# Mutating a nanobody against a Romboutsia helix-turn-helix protein

The target is a helix-turn-helix protein from Romboutsia, possibly a single domain of it: MGLRILKSKRALFGLTQVKVANMMGMNTKTYNLKENGRVDFSLEEVVKISKVLNLNIKEVNEIFLNLDIEN

The starting nanobody, numbered sequentially along its chain, is: EVQLVESGGGLVQAGDSLRLSCTASGRTSDIVSTAWFRQAPGKEREFVSVINFQERYIDYADSVRGRFSISADSAKNTVYLQMNSLKPEDTAVYYCAVPLRDVEYVPGDLEGNLHWGQGTQVTVSS

The two are predicted to dock like this:
């Protein structure tokens, strides 16, 4: 699913899950579960992680929404 | 400081293969990941592939998955991008990039959080 793309973005910046969780204001275990798809991101969290990891709208769609958009 | 030099680009025909190299020098001990990006004329720079050494993680953009593979030779401080079954739409300047380790990560700043190489041109004719 699109969460692979999220992990790749974190990995390319060399960020640990601990660091990203801290920037998200959540504990590391919760972040781990969300990144692995065991717990959903809330809409507010989607907005926040998009700012943290510099996700554009196309990436947000591919990771979280999977909307059929004309491209 | 770290310096990245890409090489291996060139002009090839559709269906050909090329191998790009990204050789790091200077302060290379802190490199935890290396990524490839590419930029076609008039388009934004796009992600191609990543290798993260600490997590032993490799990924590819969907447009290149199955055709490109990323690998590393730590003895040579070099990361490779093997590009098979090249298509005209793969034409671009290819850049390697590594995260800056001595600068705090700045959310939302793609270019400012990475150290970039100079790029190597890949041109695929039909």
């Amino acid at each position: 699913m699109g969460l692979r793309i999220l992990k790749s973005k974190r990995a390319l910046f060399g960020l640990t899950q601990v660091k990203v969780a801290n920037m998200m204001g959540m504990n590391t275990k919760t972040y781990n579960l969300k990144e692995n798809g065991r717990v959903d991101f809330s809409l507010e969290e989607v907005v926040k992680i998009s700012k943290v990891l510099n996700l554009n709208i196309k990436e947000v769609n591919e990771i979280f929404l999977n909307l059929d958009i004309e491209n | 400081e770290v310096q990245l030099v890409e090489s291996g680009g060139g002009l090839v025909q559709a269906g050909d293969s090329l191998r790009l190299s990204c050789t790091a020098s200077g302060r290379t001990s802190d490199i935890v990941s290396t990524a490839w990006f590419r930029q076609a004329p008039g388009k934004e720079r796009e992600f191609v592939s990543v290798i993260n050494f600490q997590e032993r993680y490799i990924d590819y953009a969907d447009s290149v998955r199955g055709r490109f593979s990323i690998s590393a030779d730590s003895a040579k401080n070099t990361v490779y991008l093997q590009m098979n079954s090249l298509k005209p739409e793969d034409t671009a300047v290819y850049y390697c990039a590594v995260p800056l380790r001595d600068v705090e990560y700045v959310p939302g700043d793609l270019e400012g959080n990475l150290h970039w190489g100079q790029g190597t041109q890949v041109t695929v004719s039909s």

All structures and binding effects here are computed predictions, not measurements.

1. We begin with N52W+P99H, which the calculation strongly disfavors. In the parent, our starting nanobody, Asn52 of CDR2 hydrogen bonds to the backbone of target Ala11, while Pro99 of CDR3 rests against target Phe13 and Gly14. The model cannot place the mutant reliably. Larger rings may not fit so close to the target's backbone, but either mutation could be responsible.

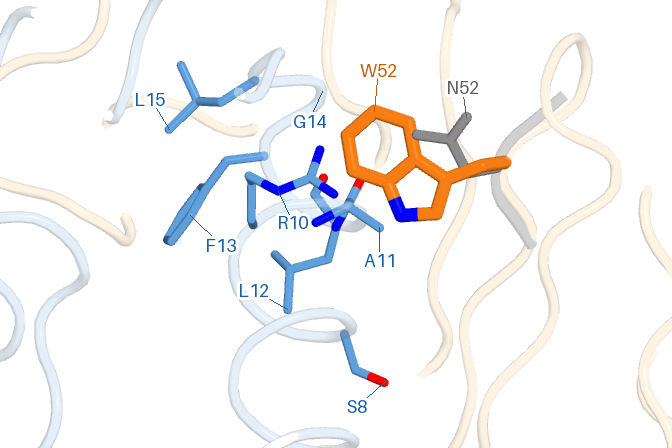
N52W is overlaid on the parent's pose near target Ala11 and Leu12, with the old side chain gray, the new one orange and target residues blue. In every panel, a dashed line is a polar contact in that particular model; a bond that most other predictions lack is treated as absent in the text.

2. With L114Y, the nanobody is less likely to bind, by the model. Leu114 of CDR3 lies against target Leu12 and Phe13, hydrophobic neighbors on a helix. With tyrosine there, no dependable pose emerges, so we can only infer that leucine suits this patch better than a longer ring with a polar tip.

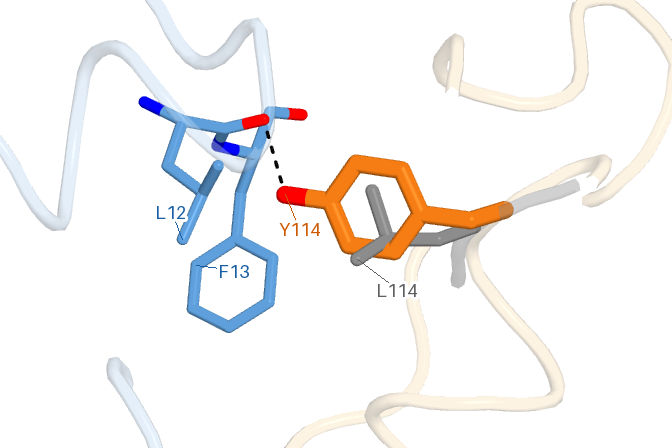
L114Y is shown with target Leu12 and Phe13.

3. V50M+P107L is computed to be favorable. In CDR2, Val50 touches target Leu12, and the longer methionine reaches Ala11 too. In CDR3, leucine trades the proline's contact with target Val52 for Lys9, Phe13, Leu53 and Leu55. Some binder contacts give way, including hydrogen bonds from Ser33 and Tyr57 to the target's backbone. Broader nonpolar packing plausibly outweighs that loss, though the credit belongs to the pair. This becomes the parent.

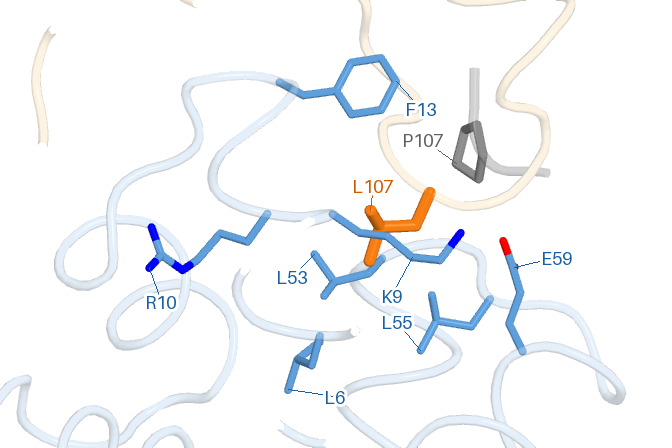
P107L is shown with target Lys9, Phe13, Leu53 and Leu55, the earlier binder overlaid on the new pose.

4. L107F leaves the nanobody about as likely to bind, by the model. Phenylalanine gives up the leucine's packing and only grazes target Asn54, in a loop. The contacts do not explain why this costs so little, and they caution us against leaning on the leucine's exact placement. We keep Leu107.

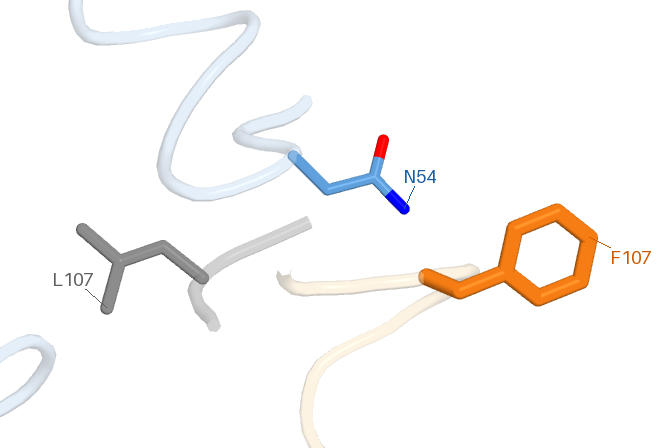
L107F is shown beside target Asn54, the earlier binder overlaid on the new pose.

5. The calculation disfavors S33N+G108R. Ser33 of CDR1 sits against target Leu12 and hydrogen bonds to its backbone, whereas asparagine merely brushes the stretch from Ala11 to Gly14. In CDR3, Arg108 gains a hydrogen bond to target Asn54, but through its own backbone rather than its charged side chain. Losing the serine's close fit may be the cost, although the two mutations are not separated.

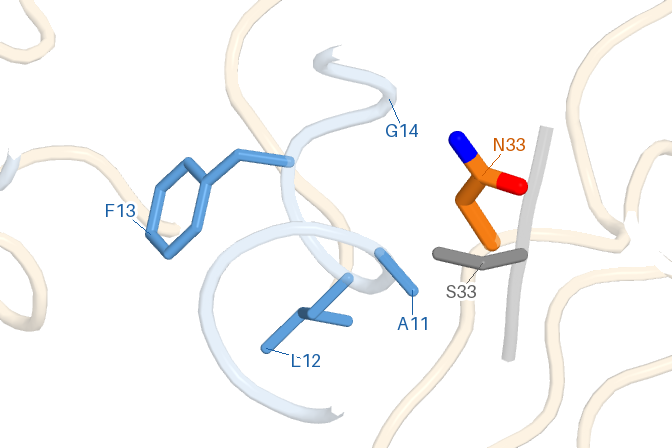
S33N is shown with target Ala11, Leu12, Phe13 and Gly14.

6. D109N+N113L, both in CDR3, is favored by the calculation. Residue 109 makes no lasting contact with the target before or after. Asn113 lies against target Phe13, and leucine keeps that contact while adding Leu15. Binder Phe47 also settles against target Leu12. A nonpolar side chain between nonpolar partners is the natural explanation, but removing the charge at 109 could matter too. Both mutations carry forward.

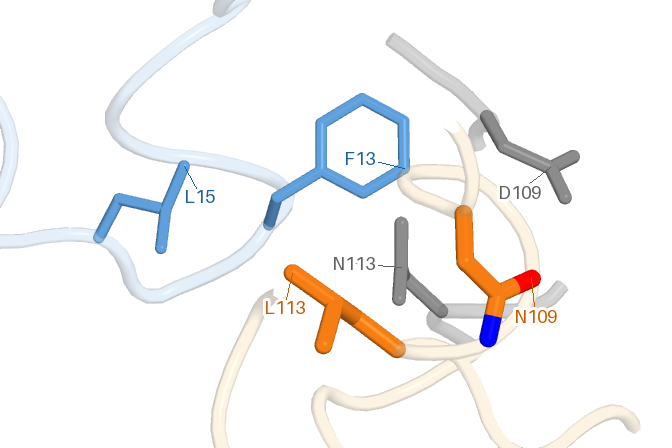
N113L and D109N are shown with target Phe13 and Leu15, the earlier binder overlaid on the new pose.

7. S33F+L107Y makes binding far less likely, by the model. In this parent, Ser33 hydrogen bonds to the backbone of target Ala11 and Leu12, and Leu107 now lies against target Met23, Lys51 and Val52. The mutant has no trustworthy pose. Phenylalanine cannot make the serine's bonds and needs much more room, which makes it a suspect, but Tyr107 may share the blame.

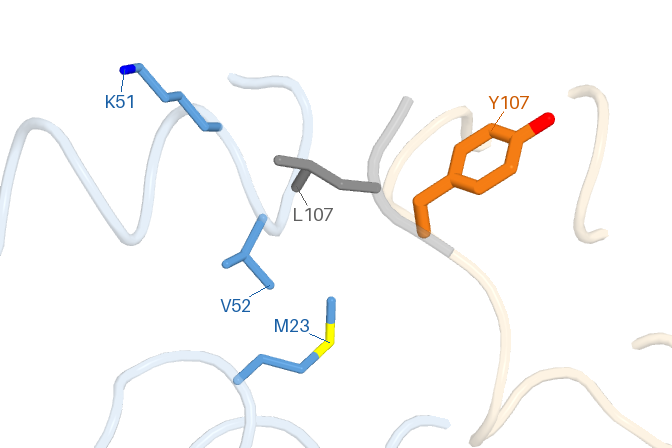
L107Y is overlaid on the parent's pose beside target Met23, Lys51 and Val52.

8. On its own, Y57Q is computed to be unfavorable. Tyr57 of CDR2 lies along a target helix, covering Lys7 and Ser8 and hydrogen bonding to Ser8. Glutamine preserves that bond and the Lys7 contact but stops packing against Ser8. The hydrogen bond alone is apparently not enough, and a broad ring seems to add something.

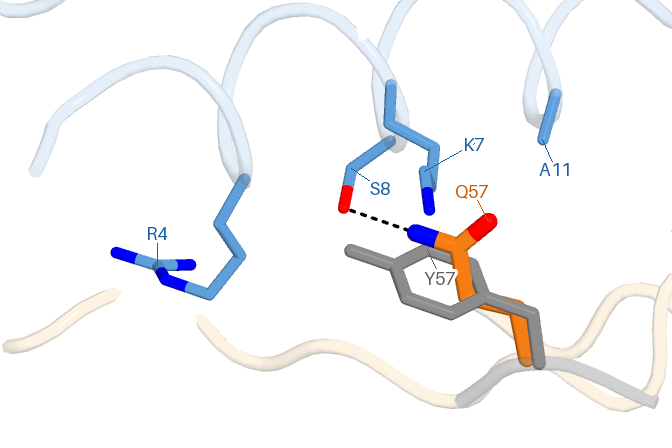
Y57Q is shown with target Arg4, Lys7, Ser8 and Ala11.

9. At the same position, Y57W is favored by the calculation. Tryptophan also hydrogen bonds to target Ser8, and its packing shifts from Lys7 and Ser8 to Arg4 and Lys7. Binder Met50 takes up the packing against Ser8. A large aromatic face suits the long carbon stems and positive charges of arginine and lysine, which would explain why tryptophan leads tyrosine and glutamine trails. Trp57 joins the parent.

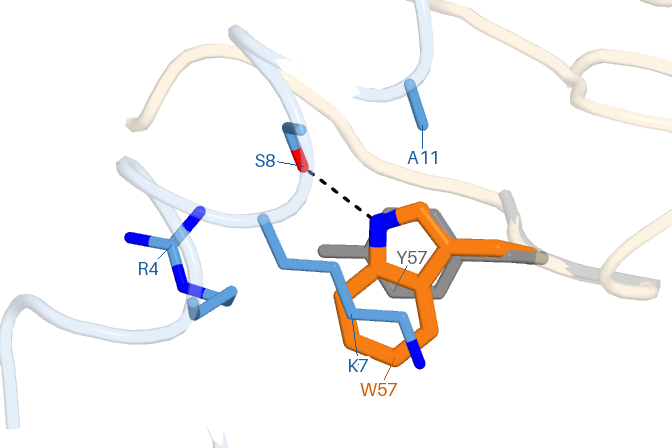
Y57W is shown with target Arg4, Lys7, Ser8 and Ala11.

10. W57Y+L107P restores two starting residues and is computed to be highly unfavorable. Tyrosine hydrogen bonds to target Ser8 and the backbone of Arg4, but lacks the tryptophan's packing on Arg4. Proline loses the leucine's contact with target Val52, and binder Leu113 leaves target Leu15. Design 9 already shows that tryptophan is preferred, and the size of this drop suggests that proline adds a cost of its own.

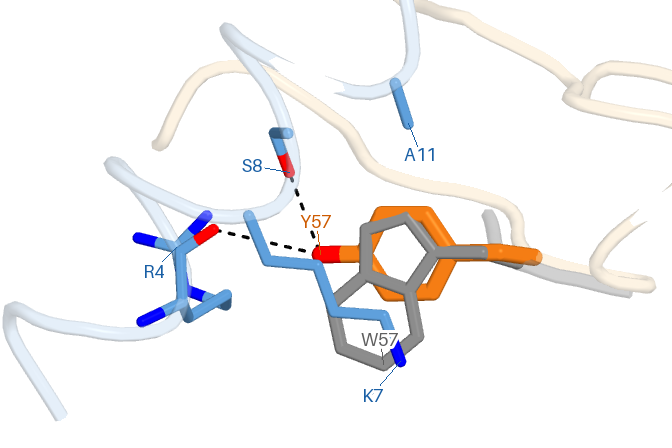
W57Y is shown with target Arg4, Lys7, Ser8 and Ala11.

11. The single mutation D59Q leaves the nanobody much less likely to bind, by the model. Asp59 of CDR2 forms a salt bridge with target Arg4 and a hydrogen bond with Ser8, while the longer, neutral glutamine hardly reaches either. Nearby, binder Asn52 loses its hold on target Ala11, and Trp57 its bond to Ser8. The short acidic side chain appears to anchor this whole stretch of CDR2.

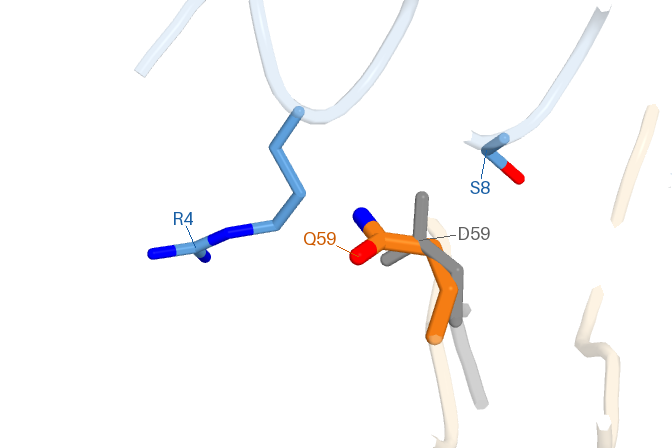
D59Q is shown with target Arg4 and Ser8.

12. S33T+L114N is heavily disfavored by the calculation. Threonine keeps the serine's hydrogen bond to the backbone of target Ala11, but its bond to Leu12 gives way to simple packing. Asn114 loses the leucine's contact with target Phe13, and binder Phe47, Pro99 and Tyr105 each lose packing nearby. The mutations may both contribute, one by disturbing a tight backbone contact and the other by putting a polar group at a hydrophobic patch.

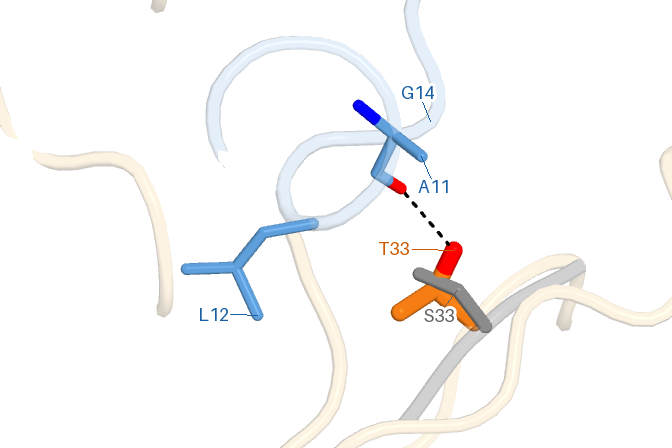
S33T is shown with target Ala11, Leu12 and Gly14.

13. By the model, V32F+L107F is far less likely to bind than the parent. Val32 of CDR1 only skims target Gly14, and phenylalanine presses against it. Phe107 extends the leucine's contact with target Val52 to Met23 and Lys51, while binder Asn52 loses its packing on target Ala11. These mostly added contacts do not explain the drop. L107F was neutral in design 4, which casts suspicion on Phe32, though the parent has since changed.

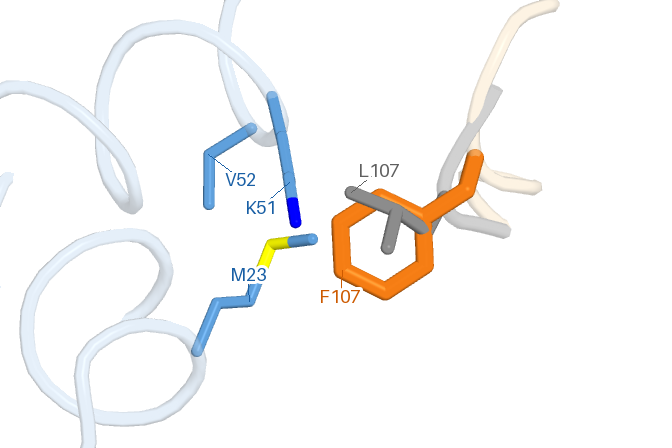
L107F is shown with target Met23, Lys51 and Val52.

14. M50W is computed to be strongly unfavorable. Tryptophan touches the same target residues as methionine: Ser8, Ala11 and Leu12. Its neighbors fare worse, however, as binder Asn52 loses target Ala11 and binder Glu55 loses its salt bridge to target Arg10. Binder Asp62 also ends up near the like charge of target Glu62. The rigid ring probably displaces CDR2 where the flexible methionine fits.

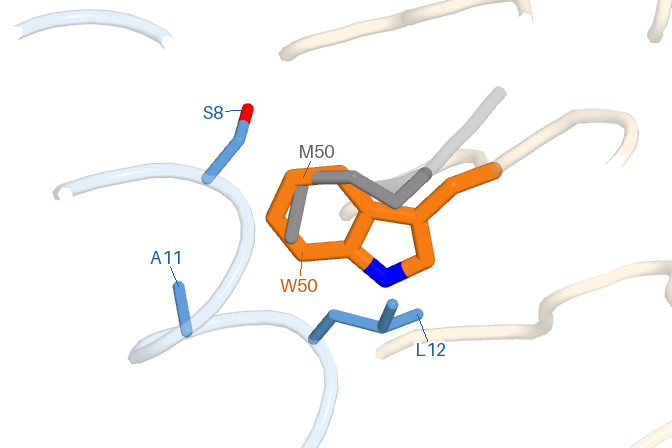
M50W is shown with target Ser8, Ala11 and Leu12.

15. The calculation weighs heavily against L107I+L113W. Isoleucine touches target Lys51 in place of Val52, and tryptophan keeps the contact with target Phe13 but gives up Leu15. Binder Tyr105 gains a contact with target Lys19, yet loses its hydrogen bond to the backbone of Val52. These changes of shape seem to unsettle CDR3, although we cannot say which matters more.

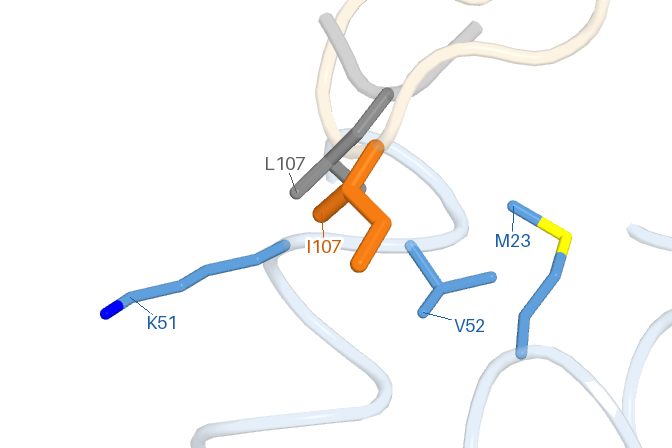
L107I is shown with target Met23, Lys51 and Val52.

16. With W57Q+D59A, the model finds binding much less likely. Gln57 retains only the contact with target Lys7, and Ala59 scarcely touches Ser8. Neither holds target Arg4 or hydrogen bonds to Ser8, and framework Asp62 loses its own salt bridge to Arg4. This agrees with designs 8 and 11, where removing either the ring or the acid alone is unfavorable.

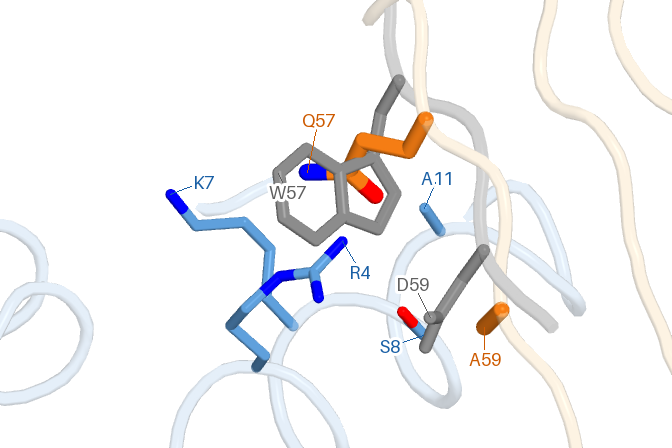
W57Q and D59A are shown with target Arg4, Lys7, Ser8 and Ala11.

The best overall is design 9, carrying V50M+Y57W+P107L+D109N+N113L. By the model, it is far more likely to bind than the starting nanobody, and its interface is predicted with confidence.

Its sequence is: EVQLVESGGGLVQAGDSLRLSCTASGRTSDIVSTAWFRQAPGKEREFVSMINFQERWIDYADSVRGRFSISADSAKNTVYLQMNSLKPEDTAVYYCAVPLRDVEYVLGNLEGLLHWGQGTQVTVSS

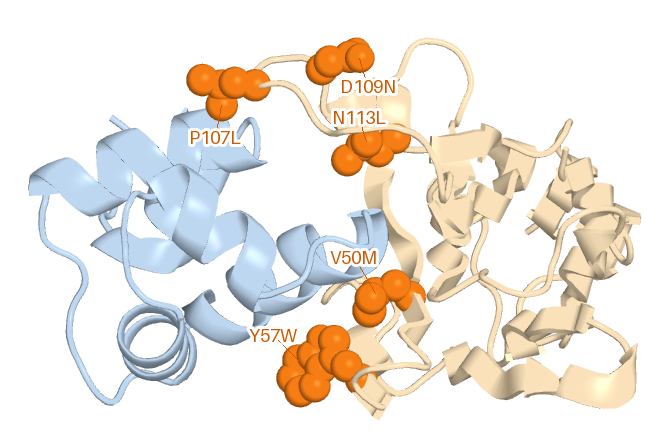
The whole final complex is shown with the target pale blue, the binder pale orange and the side chains that differ from the start as orange spheres.

So what does this target want from a binder? Along its helical face at Arg4, Lys7 and Ser8, the predictions favor a large aromatic at binder position 57, preferably tryptophan, and aspartate at 59. These two have the clearest support from single mutations. Binder Asp62, Glu55 and Glu104 add salt bridges to target Arg4, Arg10 and Lys19, respectively, though they are never varied.

Around target Ala11 and Leu12, the predictions favor small hydrogen-bonding side chains, Ser33 and Asn52, beside a flexible Met50 and the framework's Phe37 and Phe47. Across target Phe13, Leu15 and Val52, they favor leucines at binder positions 107, 113 and 114, with Pro99, Tyr105 and Leu110 completing the surface. Much of this evidence comes from paired mutations, and position 107 tolerates phenylalanine in one parent.

The predictions argue against losing the acid at 59 or the ring at 57, against tryptophan at 50, and against tyrosine at 114. Less directly, they warn against bulkier side chains at 32, 33, 52, 99 and 113, and against asparagine at 114. Extra bulk is favored where it covers more of the target while leaving the neighboring hydrogen bonds and salt bridges largely in place.